The target is cytochrome c from Bacteroidota.

Target sequence: MERGAIIYKDFCNQCHRPTGKGIGRSFPPLAGSDYLMNKRTESIRGVKYGQQGEIVVNGKIYNGVMAPMGLSDQEVVDVMNYVMNSWGNEQDEIVTLEEVSSITKE

Starting antibody Fv, with VH and VL each numbered sequentially: VH: QVQLVQSGAEVKKPGASVKVSCKASGYTLSRYMLHWVRQAPGQGLEWMGWIFPRIRNTNYAQKVQGRVTMTADTSTSTAYMDLRSLRSDDTAVYYCARLSGDTRMDVWGQGTTVTVSS VL: DIVMTQTPLSLSVTPGQPASISCKSSQSLDDDYGYTFLYWYLQKPGQPPQLLIYEASKRFSGVPDRFSGSGSGTDFTLKISRVEAEDVGIYYCMQYFDLPITFGQGTKVEIK

In silico complex, binder last:
């Protein structure tokens, strides 16, 4: 949590805000995000390798580009566990280094 | 104390390029999105795009897509906006603006006048 | 693109009198969390824009309390309770709900 919070502040909060609420239709929310919680592998892949193309978050369409952030696999573990357990989000399974390491660019 | 200082005025011919600099002081450039906004003479404000220097992610307005590149050099605390294939309707004052917490563009550079004429 | 429409485009005001500027957006600027992505800027002659109001109604640091913002959804108002000479310039509303960021046409305020 503490390591993940530092990573979030440095890489994520300018687009997704410190509260995880996003910015209107420009940047999707992470707080209460059905995409984050239901598309776990795609969410991790997006942080690891970047994300582009159309996604649906809480019934709304987003079509922005999130560049690869250059995080190590452990840093991806730390930030994913932070966002998946912040702002009322509750994950059933902790994100592990093995899980992150096994995810490849499609 | 937070300040953005831009490069000086430019006079260019159609077809040339211009690169405007925006030097940050009093804060860490890489932690904040930087927006570029321009204002043609006697006209309103027009958004051109943003860069988030930490991850070098950018988004450009459709009107300038393909002609603009926004970059940042964190070691010199300086952002750049490079506009190519200049046209007379690119004549404007160009501003950089920092996005603070709660989505506010609270700090603006002094502006850089770019004049494109034959 | 979200269209921002200001009225009036020009105001001539006797010092000490109130002024009111309307801004209307082509779609709602409210998110699901109670944030309103509406901002007011003042551009004084020869200067860059300066932030006055964010979240439709919150005054930015150092902005005098004679400035107030109100509204939600698509209909917003900036009020100056007593116009002073230093308030001369062009006032812009701005939205950051969706990209591209868009501004109103501007309202020029001058002293008569």
């Amino acid at each position: 949590m503490e390591r993940g919070a530092i990573i979030y502040k440095d890489f994520c909060n300018q687009c997704h805000r410190p509260t995880g609420k996003g910015i209107g239709r420009s940047f999707p929310p992470l707080a209460g995000s059905d995409y984050l919680m239901n598309k776990r592998t795609e969410s991790i892949r997006g942080v690891k390798y970047g994300q582009q193309g159309e996604i649906v978050v809480n019934g709304k369409i987003y079509n922005g580009v999130m560049a690869p952030m250059g995080l190590s696999d452990q840093e991806v573990v730390d930030v994913m566990n932070y966002v998946m357990n912040s702002w009322g989000n509750e994950q059933d399974e902790i994100v592990t280094l093995e899980e992150v390491s096994s995810i490849t660019k499609e | 104390q937070v300040q953005l200082v831009q490069s000086g005025a430019e006079v260019k011919k159609p077809g040339a390029s211009v690169k405007v600099s925006c030097k940050a002081s009093g804060y860490t450039l890489s932690r904040y999105m930087l927006h570029w906004v321009r204002q043609a003479p006697g006209q309103g404000l027009e958004w051109m795009g943003w860069i988030f220097p930490r991850i070098r992610n950018t988004n450009y307005a459709q009107k300038v897509q393909g002609r603009v590149t926004m970059t940042a050099d964190t070691s010199t605390s300086t952002a750049y906006m490079d506009l190519r294939s200049l046209r007379s309707d690119d004549t404007a004052v160009y501003y950089c603006a920092r996005l603070s917490g709660d989505t506010r563009m609270d700090v603006w550079g002094q502006g850089t006048t770019v004049t494109v004429s034959s | 693109d979200i269209v921002m429409t200001q009225t009036p485009l020009s105001l001539s005001v006797t010092p000490g009198q109130p002024a009111s500027i309307s801004c209307k957006s082509s779609q709602s600027l409210d998110d699901d969390y109670g944030y309103t992505f509406l901002y007011w800027y003042l551009q004084k002659p020869g200067q860059p824009p300066q932030l006055l109001i964010y979240e439709a109604s919150k005054r930015f640091s150092g902005v005098p309390d004679r400035f107030s913002g109100s509204g939600s959804g698509t209909d917003f108002t900036l009020k100056i309770s007593r116009v002073e000479a230093e308030d001369v310039g062009i006032y812009y509303c701005m939205q950051y709900f969706d990209l591209p960021i868009t501004f109103g046409q501007g309202t020029k305020v001058e002293i008569k």

Every structure and effect described here comes from computation rather than measurement.

## Design 1: VL Asp98

With asparagine in place of VL Asp98, computed binding is essentially unchanged. The aspartate, in CDR-L3, rests against target Arg25, whereas the asparagine only grazes Arg25 and Ser26. The negative charge appears to add little despite the nearby arginine. The starting design remains the incumbent.

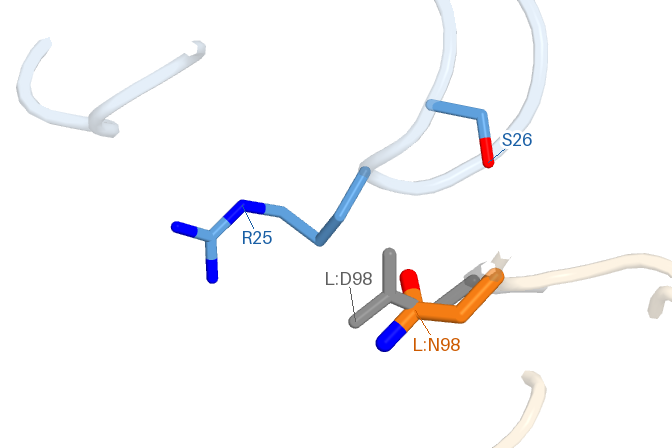
Asparagine (orange) in place of VL Asp98 (gray), with target Arg25 and Ser26 (blue). The close-ups each come from a single predicted structure, whose polar contacts are dashed; the text counts only contacts that most of the models share.

## Design 2: VH Pro53 and Asp102

Aspartate in place of VH Pro53 and tyrosine in place of VH Asp102 send computed binding down. Position 53 has no stable target contact either way, while the tyrosine gives CDR-H3 new contacts with target Asn13, Gln14, Arg17 and Pro18. VH Arg54 gains a salt bridge to target Asp10, but VH Tyr32, Phe52 and Asn57 each lose packing. Those losses may outweigh the gains, and neither change is kept.

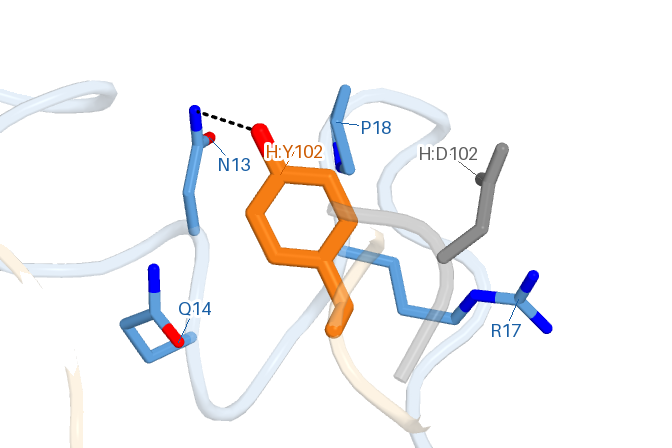
Tyrosine in place of VH Asp102, with target Asn13, Gln14, Arg17 and Pro18 and the old binder overlaid on the new pose.

## Design 3: VH Arg54

With glutamate in place of VH Arg54, computed binding goes down sharply. The arginine, in CDR-H2, lies against target Phe11, but the variant cannot be placed reliably on the target. Repulsion from neighbouring target Asp10 is a plausible cause, though there are no contacts to confirm it.

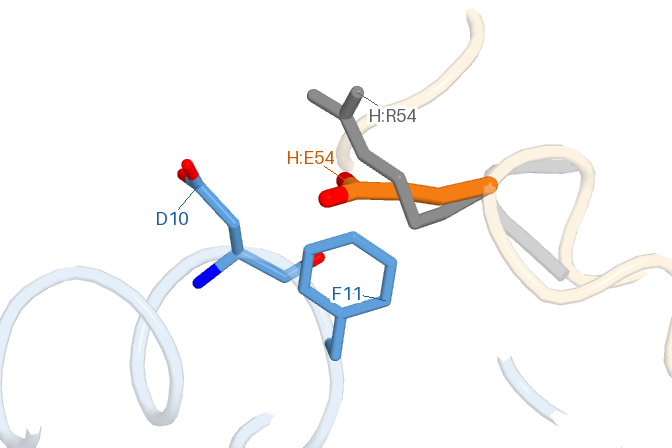
Glutamate in place of VH Arg54, overlaid on the earlier pose, with target Asp10 and Phe11.

## Design 4: VL Asp30 and Tyr35

Leucines in place of VL Asp30 and Tyr35, both in CDR-L1, leave computed binding about level. Position 30 makes no lasting contact before or after. The tyrosine packs against target Arg17, while its replacement only brushes Arg17 and Lys21. VL Asp31 loses its salt bridge to target Arg17, perhaps offset by a new backbone hydrogen bond from VL Phe97 to target Ser26. The incumbent stands.

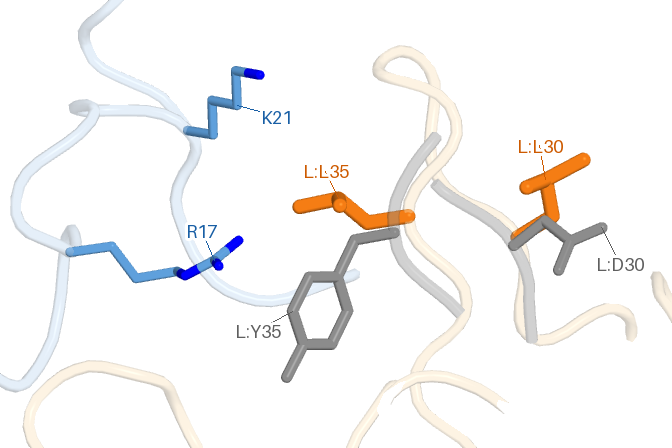
Leucines in place of VL Asp30 and Tyr35, with target Arg17 and Lys21.

## Design 5: VH Arg54 and Ser100

This design has threonine in place of VH Arg54 and tyrosine in place of VH Ser100, and computed binding falls steeply. In the incumbent, the arginine meets target Phe11 and the serine just reaches target Gln14. The variant has no dependable pose. A bulky ring may crowd CDR-H3, but the two effects cannot be separated.

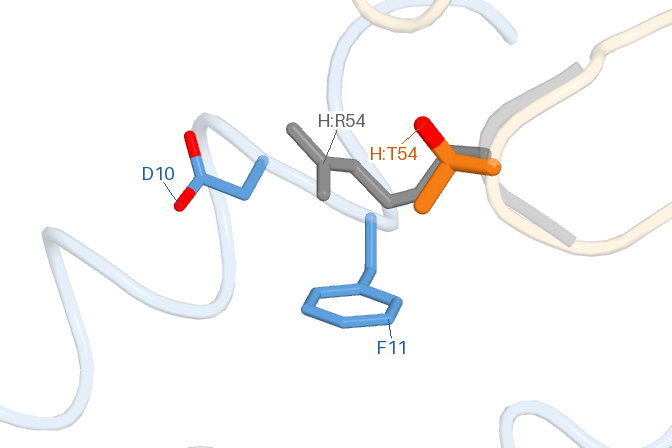
Threonine in place of VH Arg54, overlaid on the earlier pose, with target Asp10 and Phe11.

## Design 6: VH Tyr32 and Asn57

With phenylalanine in place of VH Tyr32 and glutamine in place of VH Asn57, computed binding goes up. The CDR-H1 ring still packs against target Gln14 without its hydroxyl. In CDR-H2, glutamine retains the hydrogen bond to the backbone of target Val65 and adds one to that of Ala67, probably through its longer reach. VL Asp98 also gains a hydrogen bond to target Ser26. Neither change can be credited alone, and both enter the new incumbent.

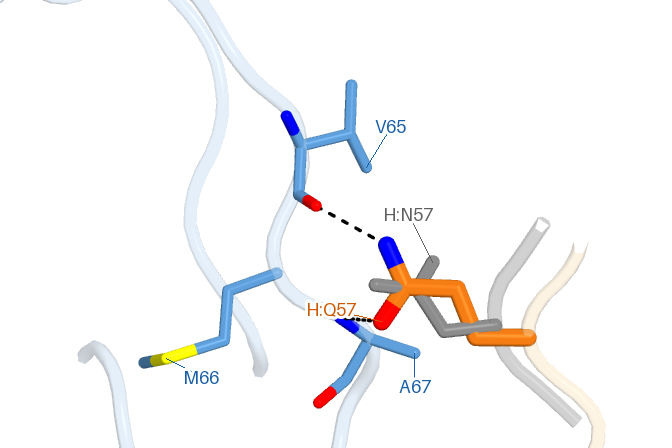
Glutamine in place of VH Asn57, with target Val65, Met66 and Ala67.

## Design 7: VH Gly101

Aspartate in place of VH Gly101 raises computed binding. The glycine, in CDR-H3, hardly reaches target Asn13, Gln14 and Pro18. The aspartate hydrogen-bonds to the first two and packs against Asn13. VH Leu99 gains a backbone hydrogen bond to target Gln14, although VH Thr103 loses its packing with target Arg17. A carboxylate is a good acceptor for amide donors, which likely explains the gain. The change is carried forward.

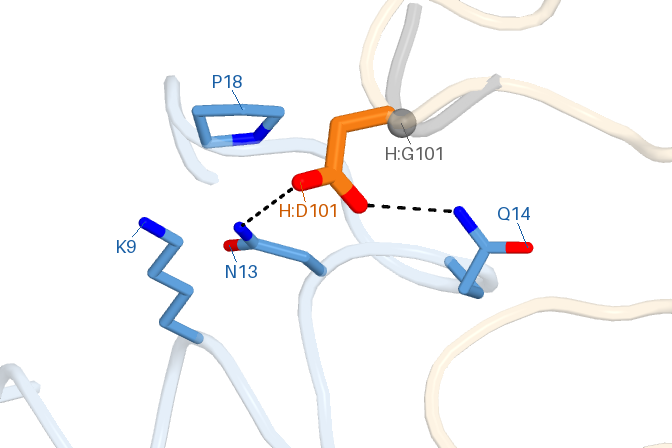
Aspartate in place of VH Gly101, with target Lys9, Asn13, Gln14 and Pro18.

## Design 8: VH Arg54 and Gln57

Threonine in place of VH Arg54, combined with methionine in place of VH Gln57, lowers computed binding. Threonine preserves the contact with target Phe11. Methionine lies against target Met66 and Ala67 but lacks the amide that bonded to the target backbone, and VH Asp101 loses its packing with target Asn13. The missing hydrogen bonds are a likely cause, although the threonine may contribute.

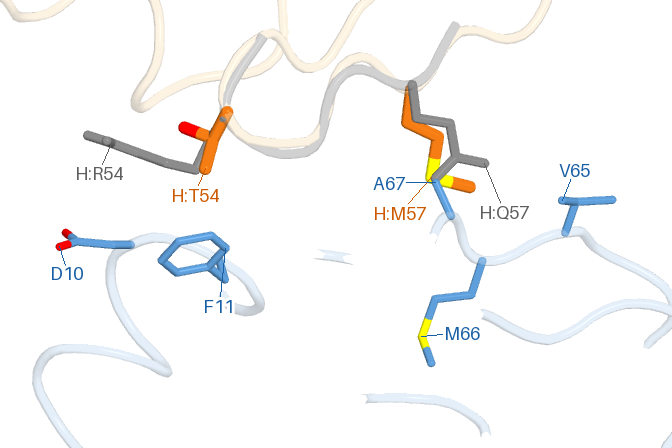
Threonine and methionine in place of VH Arg54 and Gln57, with target Asp10, Phe11 and Val65 to Ala67.

## Design 9: VH Arg54

With glutamine in place of VH Arg54, computed binding holds steady. Glutamine still meets target Phe11, and it also packs against Asp10 and hydrogen-bonds to its backbone. VH Asp101 again loses packing with target Asn13. Position 54 thus seems not to need a positive charge, although it tolerates glutamate poorly. The incumbent keeps arginine.

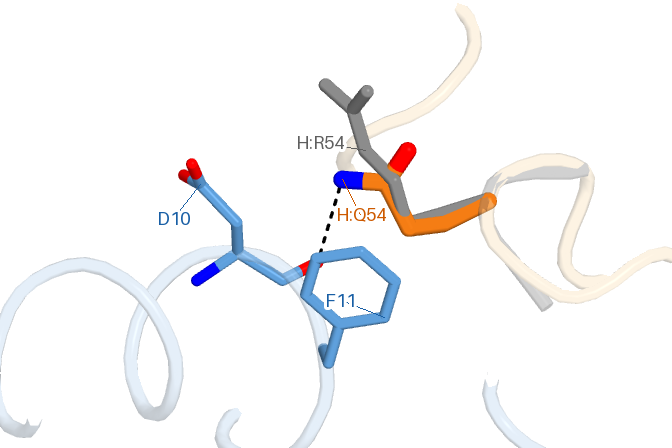
Glutamine in place of VH Arg54, with target Asp10 and Phe11.

## Design 10: VH Phe52 and Asp101

Leucine in place of VH Phe52 and serine in place of VH Asp101 bring computed binding down. The leucine, in CDR-H2, trades contact with target Phe11 for Cys15. The serine touches target Pro18 but gives up the hydrogen bonds to Asn13 and Gln14. VH Phe32, Met33 and Leu99 also lose interactions with target Gln14, suggesting a loosening that new packing elsewhere does not repay.

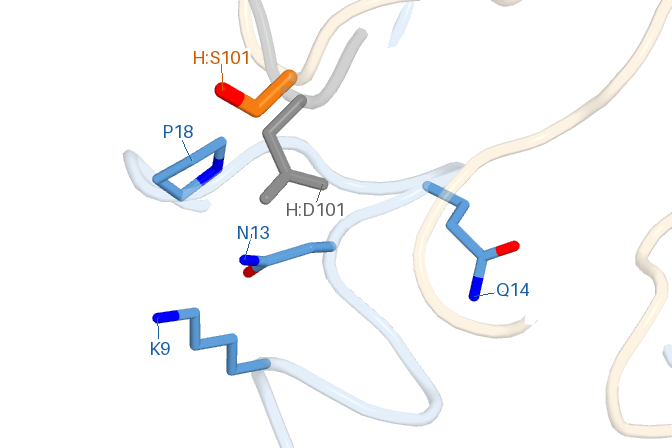
Serine in place of VH Asp101, with target Lys9, Asn13, Gln14 and Pro18.

## Design 11: VL Leu99

With histidine in place of VL Leu99, computed binding rises. Both CDR-L3 residues make a backbone hydrogen bond to target Ser26 and pack against Phe27. Histidine replaces leucine's packing against that serine with a further hydrogen bond, while VL Asp98 loses its own bond there. A ring that both packs and bonds appears to suit this mixed polar and aromatic patch. This design becomes the incumbent.

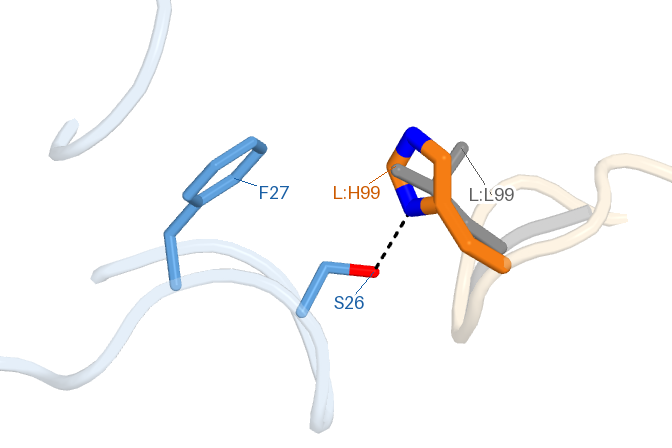
Histidine in place of VL Leu99, with target Ser26 and Phe27.

## Design 12: VH Gln57

Isoleucine in place of VH Gln57 takes computed binding down. The branched hydrocarbon cannot reproduce glutamine's hydrogen bonds to the backbone of target Val65 and Ala67, and it only skims the latter. As with methionine, the result suggests that this stretch of backbone needs a polar partner.

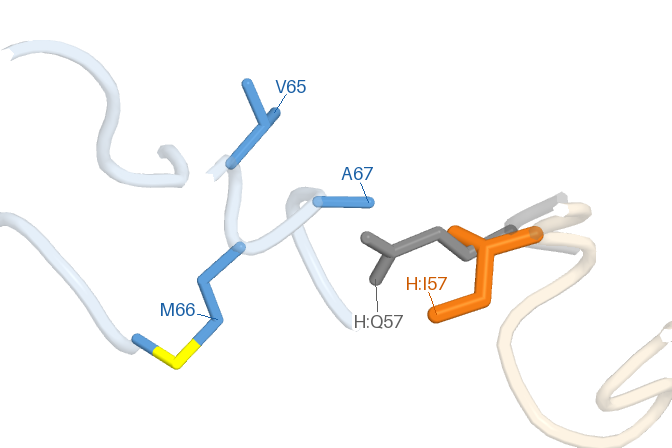
Isoleucine in place of VH Gln57, with target Val65, Met66 and Ala67.

## Design 13: VH Phe32 and VL Tyr33

With tryptophan in place of VH Phe32 and valine in place of VL Tyr33, computed binding drops. Despite its size, tryptophan makes less contact with target Gln14 than phenylalanine does. The valine, in CDR-L1, keeps target Lys21 but no longer reaches Pro29, and VH Met33 loses target Phe27. Poorer packing in either chain could be responsible.

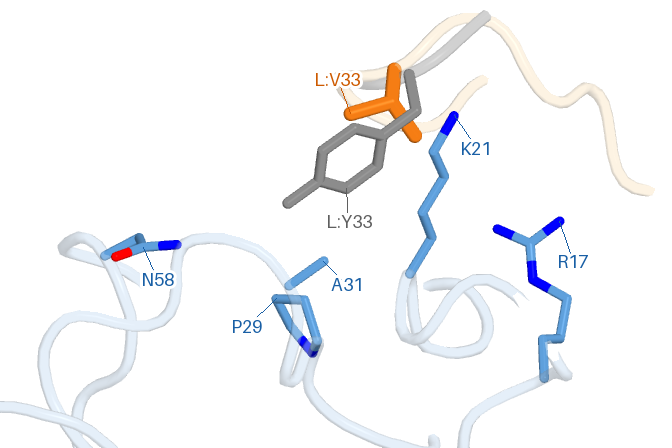
Valine in place of VL Tyr33, with target Arg17, Lys21, Pro29, Ala31 and Asn58.

## Design 14: VL Asp98

Lysine in place of VL Asp98 makes little difference to computed binding. The packing against target Arg25 disappears, leaving a glancing contact with Ser26. Since acidic, neutral and basic residues fare similarly, this side chain probably contributes little. The aspartate stays.

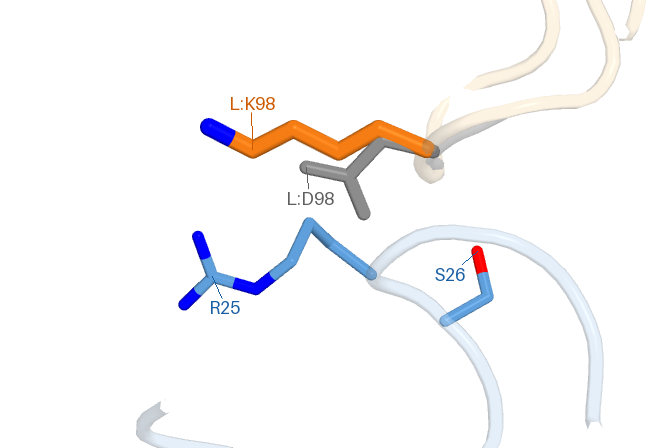
Lysine in place of VL Asp98, with target Arg25 and Ser26.

## Design 15: VH Ile55 and Leu99

With proline in place of VH Ile55 and aspartate in place of VH Leu99, computed binding goes down by a wide margin. Proline retains the contacts with target Phe11 and Met69, and aspartate adds a hydrogen bond to target Gln14. However, VH Arg31 loses its packing against target Lys9 and Asp10 and its bond to the Lys9 backbone. The contacts do not fully explain so large a fall; loop strain or a buried charge may contribute.

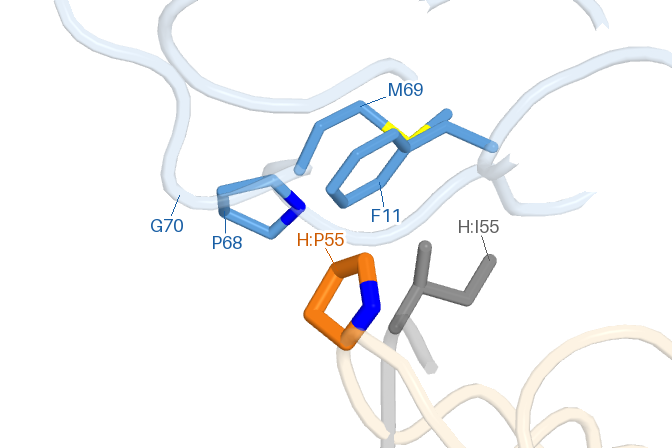
Proline in place of VH Ile55, with target Phe11, Pro68, Met69 and Gly70.

## Design 16: VH Phe52 and VL Tyr35

Isoleucine in place of VH Phe52 and glutamate in place of VL Tyr35 reduce computed binding. The glutamate replaces packing against target Arg17 with salt bridges to Arg17 and Lys21. The isoleucine loses the ring's packing against target Phe11 and Gln14, and nearby contacts shift from VH Arg31 and Phe32 to VH Ser30 and Arg54. Together with design 10, this hints that the ring at position 52 matters, though neither design isolates it.

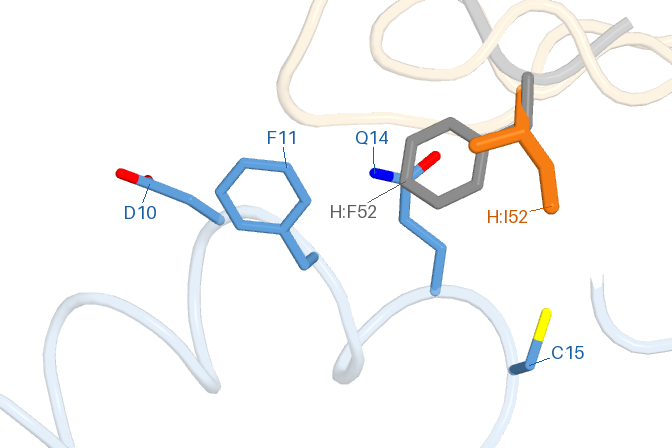
Isoleucine in place of VH Phe52, with target Asp10, Phe11, Gln14 and Cys15.

## Design 17: VL Tyr33

With phenylalanine in place of VL Tyr33, computed binding stays about the same. Either ring lies against target Lys21 and Pro29, so the hydroxyl appears dispensable. The incumbent retains tyrosine.

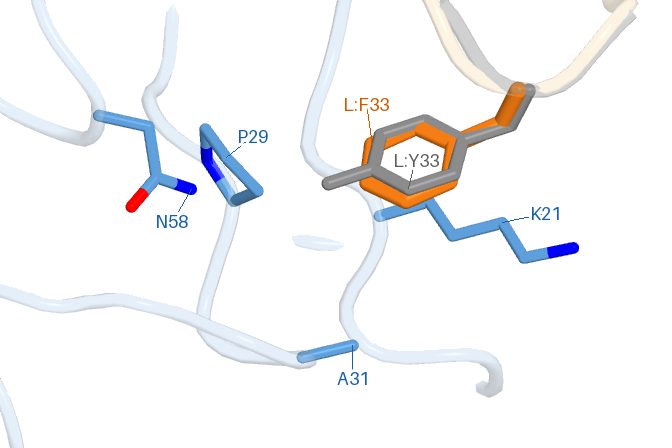
Phenylalanine in place of VL Tyr33, with target Lys21, Pro29, Ala31 and Asn58.

## Final design and target preferences

Design 11 is the best overall, combining VH Phe32, Gln57 and Asp101 with VL His99. Its computed binding is far above that of the starting design, and its interface is predicted with confidence.

Final sequence: VH: QVQLVQSGAEVKKPGASVKVSCKASGYTLSRFMLHWVRQAPGQGLEWMGWIFPRIRQTNYAQKVQGRVTMTADTSTSTAYMDLRSLRSDDTAVYYCARLSDDTRMDVWGQGTTVTVSS VL: DIVMTQTPLSLSVTPGQPASISCKSSQSLDDDYGYTFLYWYLQKPGQPPQLLIYEASKRFSGVPDRFSGSGSGTDFTLKISRVEAEDVGIYYCMQYFDHPITFGQGTKVEIK

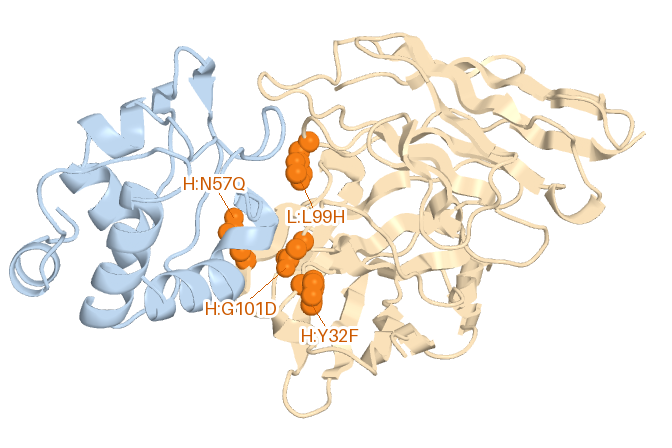
The final complex, with the target pale blue, the binder pale orange and side chains that differ from the start as orange spheres.

The predictions favor hydrogen-bonding side chains at three sites: glutamine at VH 57 for the backbone of target Val65 and Ala67, aspartate at VH 101 for target Asn13 and Gln14, and histidine at VL 99 for target Ser26. Less directly, they favor six-membered aromatic rings at VH 32 and 52 around target Gln14 and Phe11, and at VL 33 against target Lys21 and Pro29. VH 54 accepts arginine or glutamine, and VL 98 tolerates either charge.

They disfavor glutamate at VH 54 and nonpolar residues at VH 57. On the evidence of paired changes only, they also argue against aliphatic residues at VH 52, tyrosine at VH 100 or 102, and proline at VH 55 combined with aspartate at VH 99.